User: The target is acetone carboxylase subunit gamma, from bacteria.

Target sequence: MNIPGEDRTQCDVCSSLSESEYGYSKYGWPDHDVDLPDAAGSLVMVKDLKPLSERKLQLWRCPGCGAWFLYTTDYEYLTNGTEDEQFLTRLSEEEAAEYLNRPEAP

Starting nanobody, numbered sequentially rather than by an antibody scheme: QVQLVESGGGLVQAEGSLRLSCLVSGDFLRRYPMGWYRQAPGKQREFVARISKKGSTVYADSVRGRFTISKDNSKKTLYLQMGSLQPEDTAVYYCRLYTPRKYWGQGTQVTVSS

Predicted starting complex, target first:
């Protein structure tokens, strides 16, 4: 029995994206890199919650099924190379509404 | 809420072995990548190893071949098996959950005497 309208296995874009996806790069160690799944590139940014930050926080949406995702980036200087990270997190409709209703940063 | 508890550190002689554990609350170990980092006195933190939610692993060159990261989802525990330990491995070791908010354990001290 399928729950109508929310089955991610029916979306050609979203079905390859899990609840949480992780991307990684490390300066000086390119064989450690892990890309986000290719499907992440098909998502559309709807709102940039921290447009002036070097650590991104953005609300993204699947153009195929309307699913919501949060895109965040971080970095850290480590003794064995800078670590650059990307996170893509599937949101519930309630979570997405919370971000949509936030005041935009100046 | 996320809780991460490291254990298994201690004093060991060079060439010895230790196994570190990180107890992970909830279902987070199954759902997210996990990693080990370390920090020696007066130095910045250093990446040691990472394991993806599906079990693939990455190691810093300084520990490749000597350390093994693993996990047991049924015990909600992340492990770091450390072999051929050297004084340069002396540090506080931290486990980390790879979520947008960084979650770290409290750390466990490993001291390798020559």
């Amino acid at each position: 029995m399928n729950i109508p309208g929310e089955d991610r296995t029916q979306c050609d874009v979203c079905s390859s994206l899990s609840e949480s996806e992780y991307g990684y790069s490390k300066y000086g160690w390119p064989d450690h890199d892990v890309d986000l799944p290719d499907a992440a590139g098909s998502l559309v940014m709807v709102k940039d919650l921290k447009p002036l930050s070097e650590r991104k926080l953005q609300l993204w949406r699947c153009p195929g099924c309307g699913a919501w995702f949060l895109y965040t980036t971080d970095y850290e200087y480590l003794t064995n190379g800078t670590e650059d990270e990307q996170f893509l997190t599937r949101l519930s409709e309630e979570e997405a509404a919370e971000y949509l209703n936030r005041p935009e940063a100046p | 809420q996320v809780q991460l508890v490291e254990s298994g550190g201690g004093l060991v002689q060079a060439e010895g072995s230790l196994r570190l554990s990180c107890l992970v609350s909830g279902d987070f170990l199954r759902r997210y990548p996990m990693g080990w980092y370390r920090q020696a006195p007066g130095k910045q933190r250093e990446f040691v190893a990472r394991i993806s939610k599906k079990g693939s692993t990455v190691y810093a060159d300084s520990v490749r071949g000597r350390f093994t990261i693993s996990k047991d989802n049924s015990k909600k525990t992340l492990y770091l098996q450390m072999g051929s330990l050297q004084p340069e491995d002396t540090a506080v070791y931290y486990c980390r959950l790879y979520t947008p908010r960084k979650y770290w354990g409290q750390g466990t001290q490993v001291t390798v005497s020559s």

All structures and binding effects here are computed predictions, not experimental measurements.

Binder Tyr32 in CDR1 rests against target Ser20, and binder Arg50 in CDR2 against target Tyr22 and Tyr24. Does p.Tyr32Glu with p.Arg50Ile help or hurt?

Advisor: It is predicted to hurt badly, leaving no reliable binding pose. Short, branched isoleucine may fail to reach the target tyrosines, and glutamate adds negative charge near an acidic target, but the two effects cannot be separated. The starting design remains the current lead.

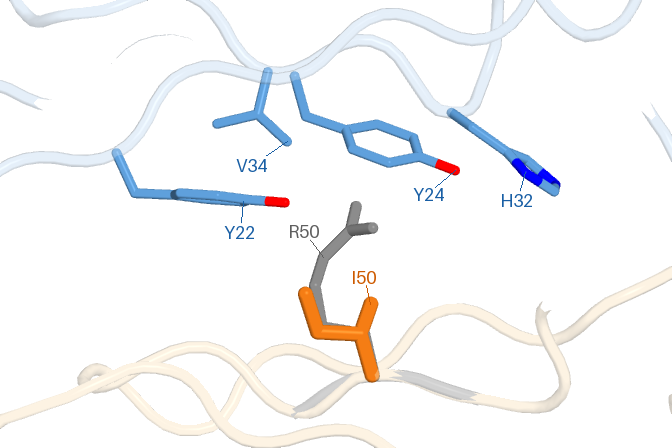
The p.Arg50Ile substitution is overlaid on the earlier pose, with the old side chain gray, the new one orange, and target Tyr22, Tyr24, His32 and Val34 blue. In every panel, a dashed line is a polar contact in that particular model; only those that persist from model to model count as bonds in the text.

User: In CDR3, Arg96 forms salt bridges with target Glu83 and Glu85, and Lys102 with target Asp74 and Glu76. If the current lead acquires p.Arg96Tyr and p.Lys102Asp, which way would binding move?

Advisor: Sharply downward, the predictions say, and no dependable complex emerges. Both positive charges facing this acidic patch disappear, and the new aspartate probably adds repulsion.

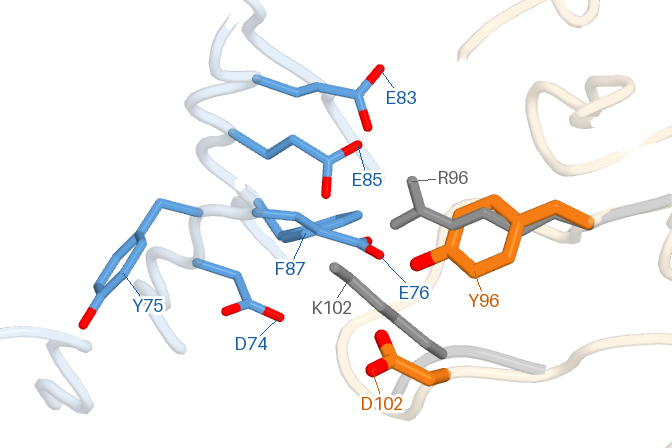
The p.Arg96Tyr and p.Lys102Asp substitutions are overlaid on the earlier pose beside target Asp74, Glu76, Glu83 and Glu85.

User: Binder Val58 in CDR2 lies against target His32, while Lys102 pairs with target Asp74 and Glu76. Does the variant with p.Val58Asn and p.Lys102Arg enhance binding?

Advisor: Yes, it enhances predicted binding and becomes the current lead. Asn58 still meets target His32, and Arg102 keeps the salt bridges while adding target Glu85. Elsewhere, binder Gln44 and Phe47 gain contact with target Thr79 and Lys26 respectively, and binder Arg50 hydrogen-bonds to target Tyr24. Arginine's broad guanidinium group plausibly suits clustered carboxylates, though either substitution could supply the gain.

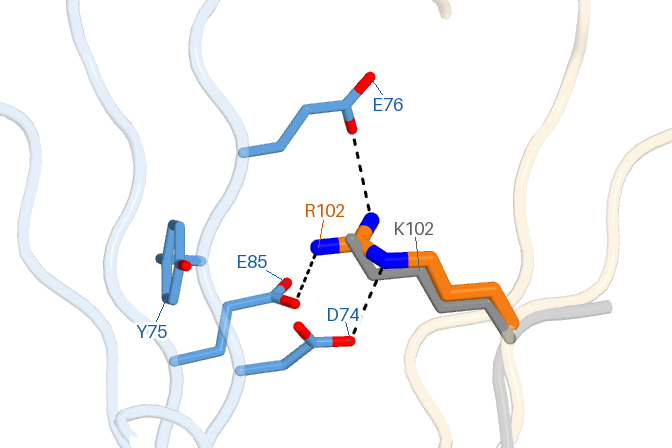
The p.Lys102Arg substitution is shown with target Asp74, Tyr75, Glu76 and Glu85.

User: In CDR3, Tyr98 leans on target Tyr22, and Pro100 on target Phe87. Is the binder improved by p.Tyr98Trp with p.Pro100Gly?

Advisor: It appears not; modelled binding worsens. Trp98 contacts target Tyr22, Glu85 and Phe87 and hydrogen-bonds to that glutamate, while binder Lys53 gains a hydrogen bond to target Ser20. Gly100, however, only grazes target Thr72 and Phe87. Losing proline's packing and rigidity may outweigh the added contacts, or tryptophan may fit less comfortably than they suggest.

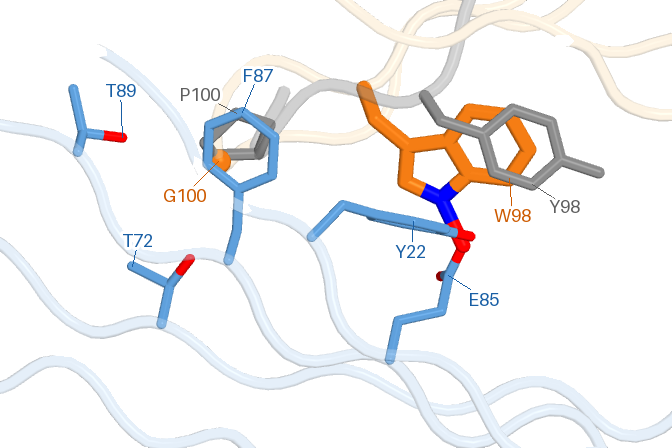
The p.Tyr98Trp and p.Pro100Gly substitutions are shown with target Tyr22, Thr72, Glu85 and Phe87.

User: In CDR2, Arg50 lies against target Tyr24 and hydrogen-bonds to it, and Lys53 hydrogen-bonds to target Ser18 and the Ser20 backbone. Does p.Arg50Ala with p.Lys53His help or hurt?

Advisor: It hurts greatly in the predictions, which cannot place the binder with confidence. Both replacements are shorter and give up a dependable positive charge, so they probably cannot sustain the old hydrogen bonds.

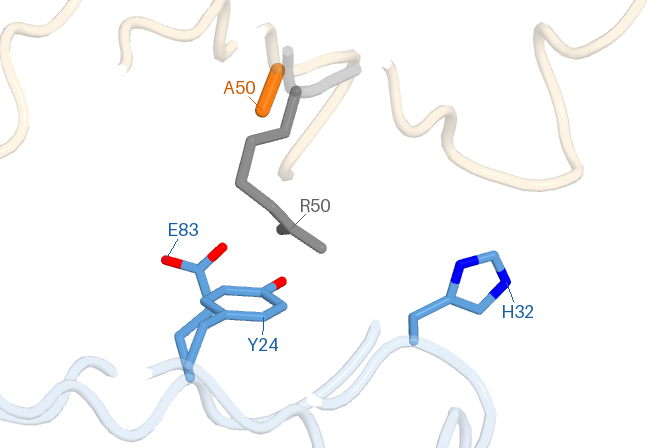
The p.Arg50Ala substitution is shown with target Tyr24, His32 and Glu83.

User: In the current lead, Arg96 pairs with target Glu85. With p.Arg96Phe alone, which direction would binding move?

Advisor: Steeply downward is the prediction, with no trustworthy pose. This isolates binder position 96: an aromatic ring cannot form a salt bridge and probably leaves the target carboxylate without a partner.

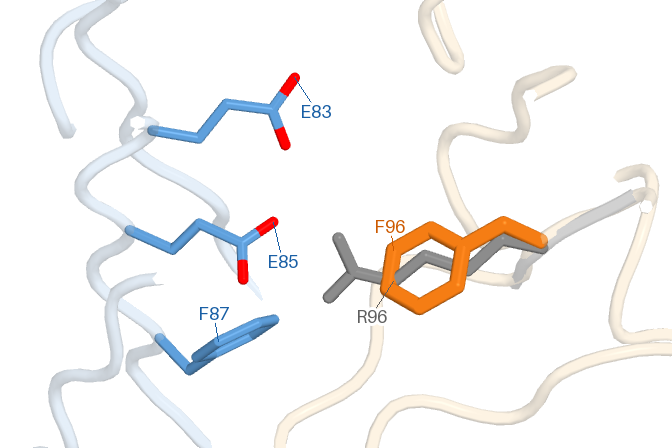
The p.Arg96Phe substitution is overlaid on the earlier pose beside target Glu83, Glu85 and Phe87.

User: Binder Asn58 touches target His32, and binder Arg102 bridges target Asp74, Glu76 and Glu85. Does combining p.Asn58Gln and p.Arg102Thr enhance binding?

Advisor: No, it greatly reduces predicted binding, and the pose becomes uncertain. Threonine has neither the charge nor the reach to span those acids. That seems the likelier cause, although the longer glutamine may contribute.

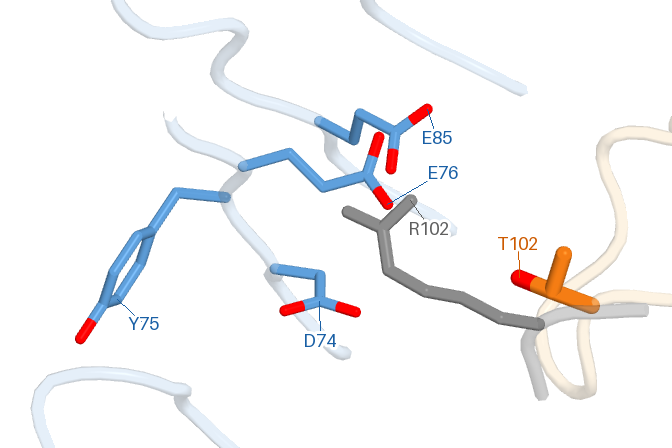
The p.Arg102Thr substitution is shown with target Asp74, Tyr75, Glu76 and Glu85.

User: Arg31 in CDR1 only brushes target Ser20. Is the binder improved by p.Arg31Leu?

Advisor: It appears not; computed binding hardly changes. Leucine brushes the same serine, suggesting that this side chain is too peripheral for its charge to matter much. The current lead keeps Arg31.

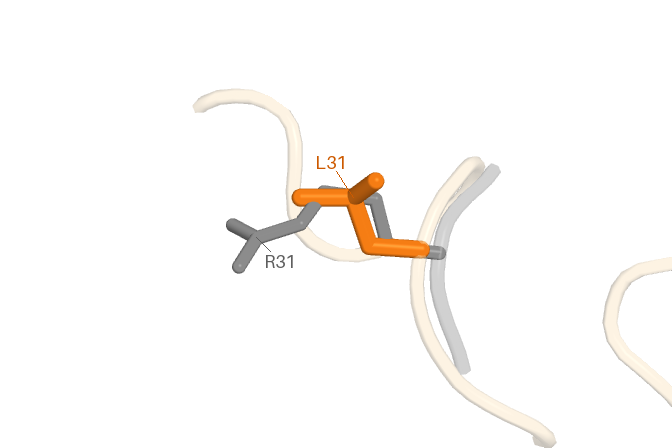
The p.Arg31Leu substitution is shown with no target residue close enough to draw.

User: Binder Tyr98 sits against target Tyr22. Does p.Tyr98His help or hurt?

Advisor: It helps predicted binding, and this variant becomes the current lead. His98 stays against target Tyr22 and now hydrogen-bonds to both it and target Glu85. The compact imidazole seems to preserve ring packing while placing its nitrogens within reach of polar partners.

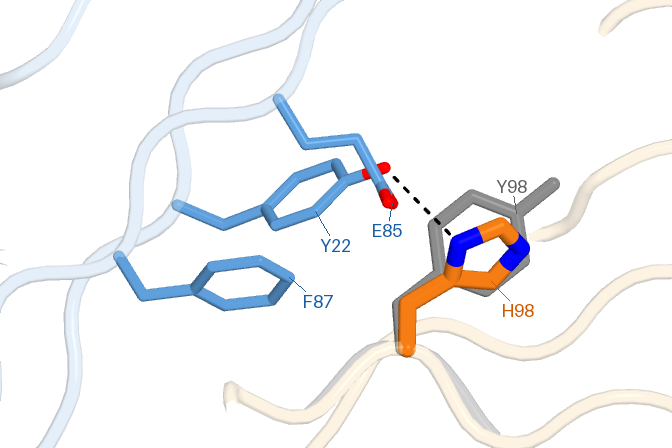
The p.Tyr98His substitution is shown with target Tyr22, Glu85 and Phe87.

User: Alongside those His98 contacts, binder Arg102 pairs with target Asp74, Glu76 and Glu85 and hydrogen-bonds to the target Tyr75 backbone. If the current lead acquires p.His98Asn and p.Arg102Tyr, where would binding go?

Advisor: Far downward, according to the predictions. Asn98 keeps its packing and hydrogen bond with target Tyr22 but loses target Glu85, and Tyr102 makes no lasting contact. Binder Arg50 also trades its hydrogen bond to target Tyr24 for one to the target His32 backbone. Disengaging from the acidic patch probably explains the drop, and both substitutions take part in that.

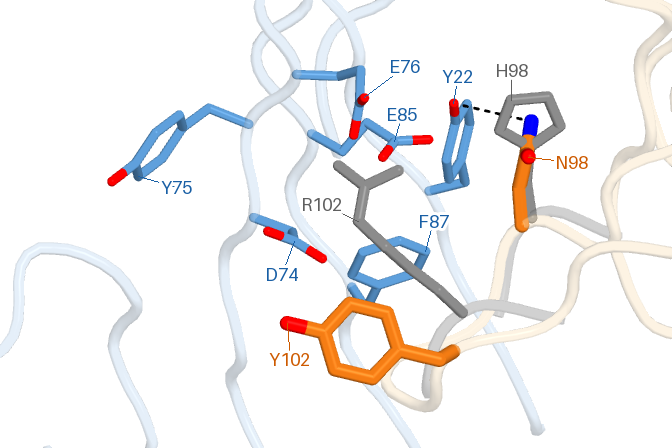
The p.His98Asn and p.Arg102Tyr substitutions are shown with target Tyr22, Asp74, Glu76 and Glu85.

User: Binder Tyr32 rests on target Ser20, and Thr99 in CDR3 skims target Phe87. Does the variant with p.Tyr32Asn and p.Thr99His enhance binding?

Advisor: Yes, modelled binding improves, and both substitutions enter the current lead. Asn32 has no consistent target contact, His99 still only skims target Phe87, and the backbone of binder Arg31 loses a hydrogen bond to target Ser20. These contacts do not explain the gain, and neither substitution can be credited alone.

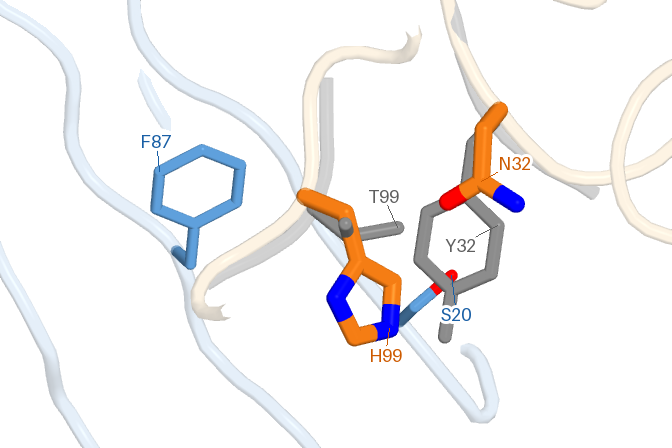
The p.Tyr32Asn and p.Thr99His substitutions are shown with target Ser20 and Phe87.

User: Binder Lys53 hydrogen-bonds to the backbone of target Ser20. Is the binder improved by p.Lys53Arg?

Advisor: It appears not; expected binding stays about level, so lysine remains. Arg53 makes only glancing contact with target Ser18 and Ser20, and binder Arg50 loses its hydrogen bond to target Tyr24. The lost bonds may be worth little, perhaps because water can replace them.

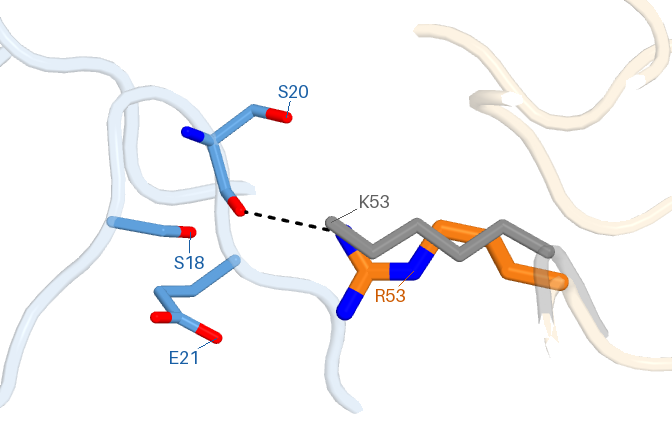
The p.Lys53Arg substitution is shown with target Ser18, Ser20 and Glu21.

User: Ser56 in CDR2 has no stable contact with the target. With p.Ser56Gly, which way would binding move?

Advisor: Probably nowhere; the prediction stays flat. Glycine does not engage the target either, so removing the hydroxyl apparently costs little. The current lead is unchanged.

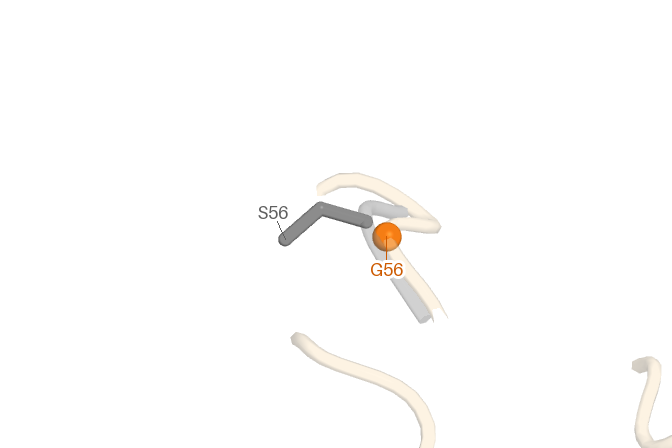
The p.Ser56Gly substitution is shown with no target residue near enough to draw.

User: Binder Arg31 grazes target Ser20, whose backbone accepts a hydrogen bond from binder Lys53. Does p.Arg31Ser with p.Lys53Arg enhance binding?

Advisor: No, predicted binding is essentially unaltered, and neither is kept. Neither new residue holds a target contact, which supports the idea that this edge of the interface contributes little.

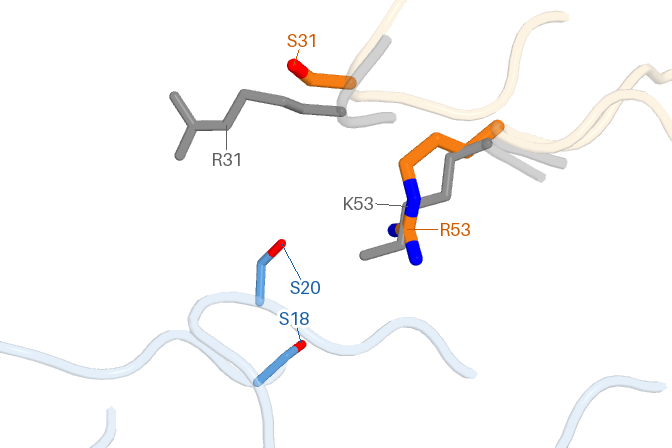
The p.Arg31Ser and p.Lys53Arg substitutions are shown with target Ser18 and Ser20.

User: Tyr59 in CDR2 lightly touches target His32. Does p.Tyr59His help or hurt?

Advisor: Neither, by prediction. Histidine makes the same faint contact, so there is probably little to gain or lose by exchanging the rings. Tyr59 stays.

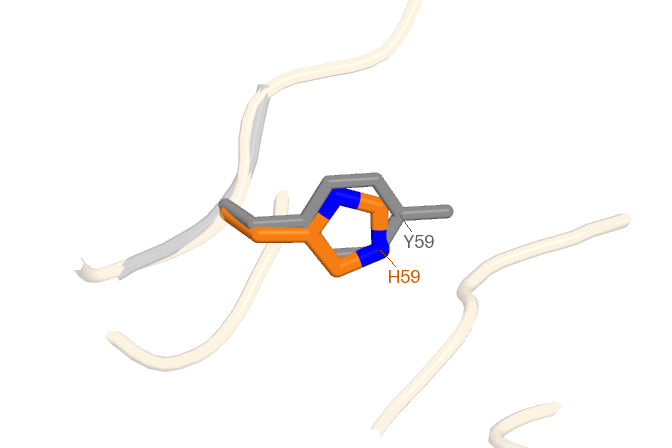
The p.Tyr59His substitution is shown with no target residue within drawing range.

User: Binder Arg50 lies against target Tyr24 and hydrogen-bonds to it and to the target His32 backbone. Is the binder improved by p.Arg50Ala alone?

Advisor: It appears not; predicted binding worsens severely, with no credible pose, and the current lead stands. Alanine presumably cannot replace arginine's long packing surface and polar tip. Losing this arginine could therefore be enough to explain the earlier drops in variants carrying isoleucine or alanine here.

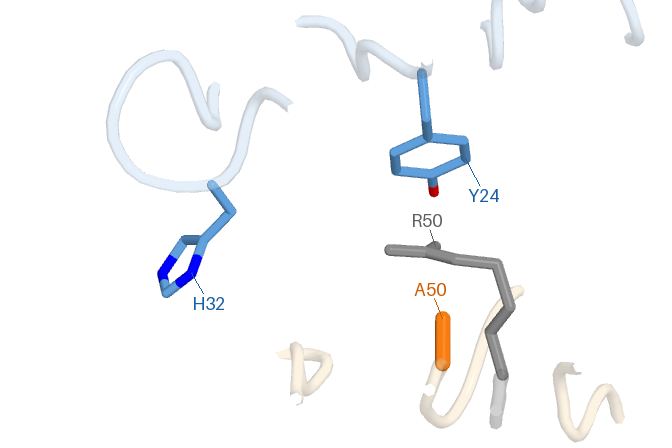
The p.Arg50Ala substitution is shown with target Tyr24 and His32.

User: Which design is best overall, and what does this target want from a binder?

Advisor: The best carries p.Tyr32Asn, p.Val58Asn, p.Tyr98His, p.Thr99His and p.Lys102Arg. It is predicted to bind far better than the start, with moderate confidence in its interface.

Final sequence: QVQLVESGGGLVQAEGSLRLSCLVSGDFLRRNPMGWYRQAPGKQREFVARISKKGSTNYADSVRGRFTISKDNSKKTLYLQMGSLQPEDTAVYYCRLHHPRRYWGQGTQVTVSS

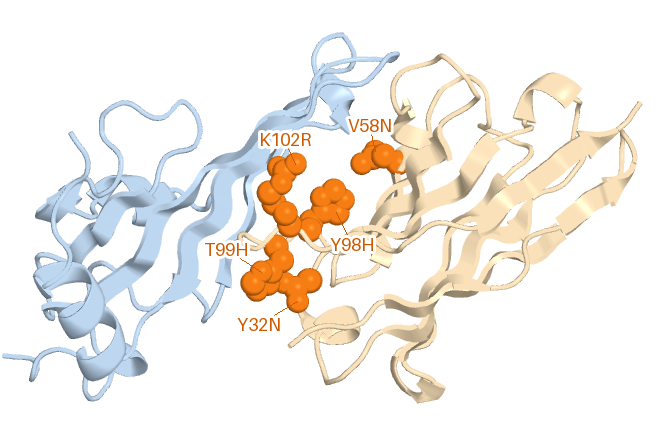
The whole final complex shows the target in pale blue and the binder in pale orange, with side chains that differ from the start as orange spheres.

The predictions favor long, positive CDR3 side chains facing the target's acidic strands: Arg96 for target Glu83 and Glu85, and Arg102 for target Asp74 and Glu76, despite the nearby like charge of target Arg55. They also favor binder Arg50 reaching target Tyr24 and His32, and a compact hydrogen-bonding ring, His98, at target Tyr22 and Glu85. Binder Pro100 against target Phe87 seems worth keeping, as do binder Asn32, Asn58 and His99, though the evidence for each comes from paired substitutions.

The framework also forms part of the modelled interface: Tyr37 meets target Leu78 and Glu83, Arg45 pairs with target Glu76, Phe47 lies against target Lys26 and His32, and Asp61 touches target Trp29. No variant tests these.

Binder positions 31, 53, 56 and 59 tolerate the substitutions tried without benefiting. Above all, the predictions favor avoiding a short side chain at binder position 50, and neutral or acidic replacements at 96 and 102.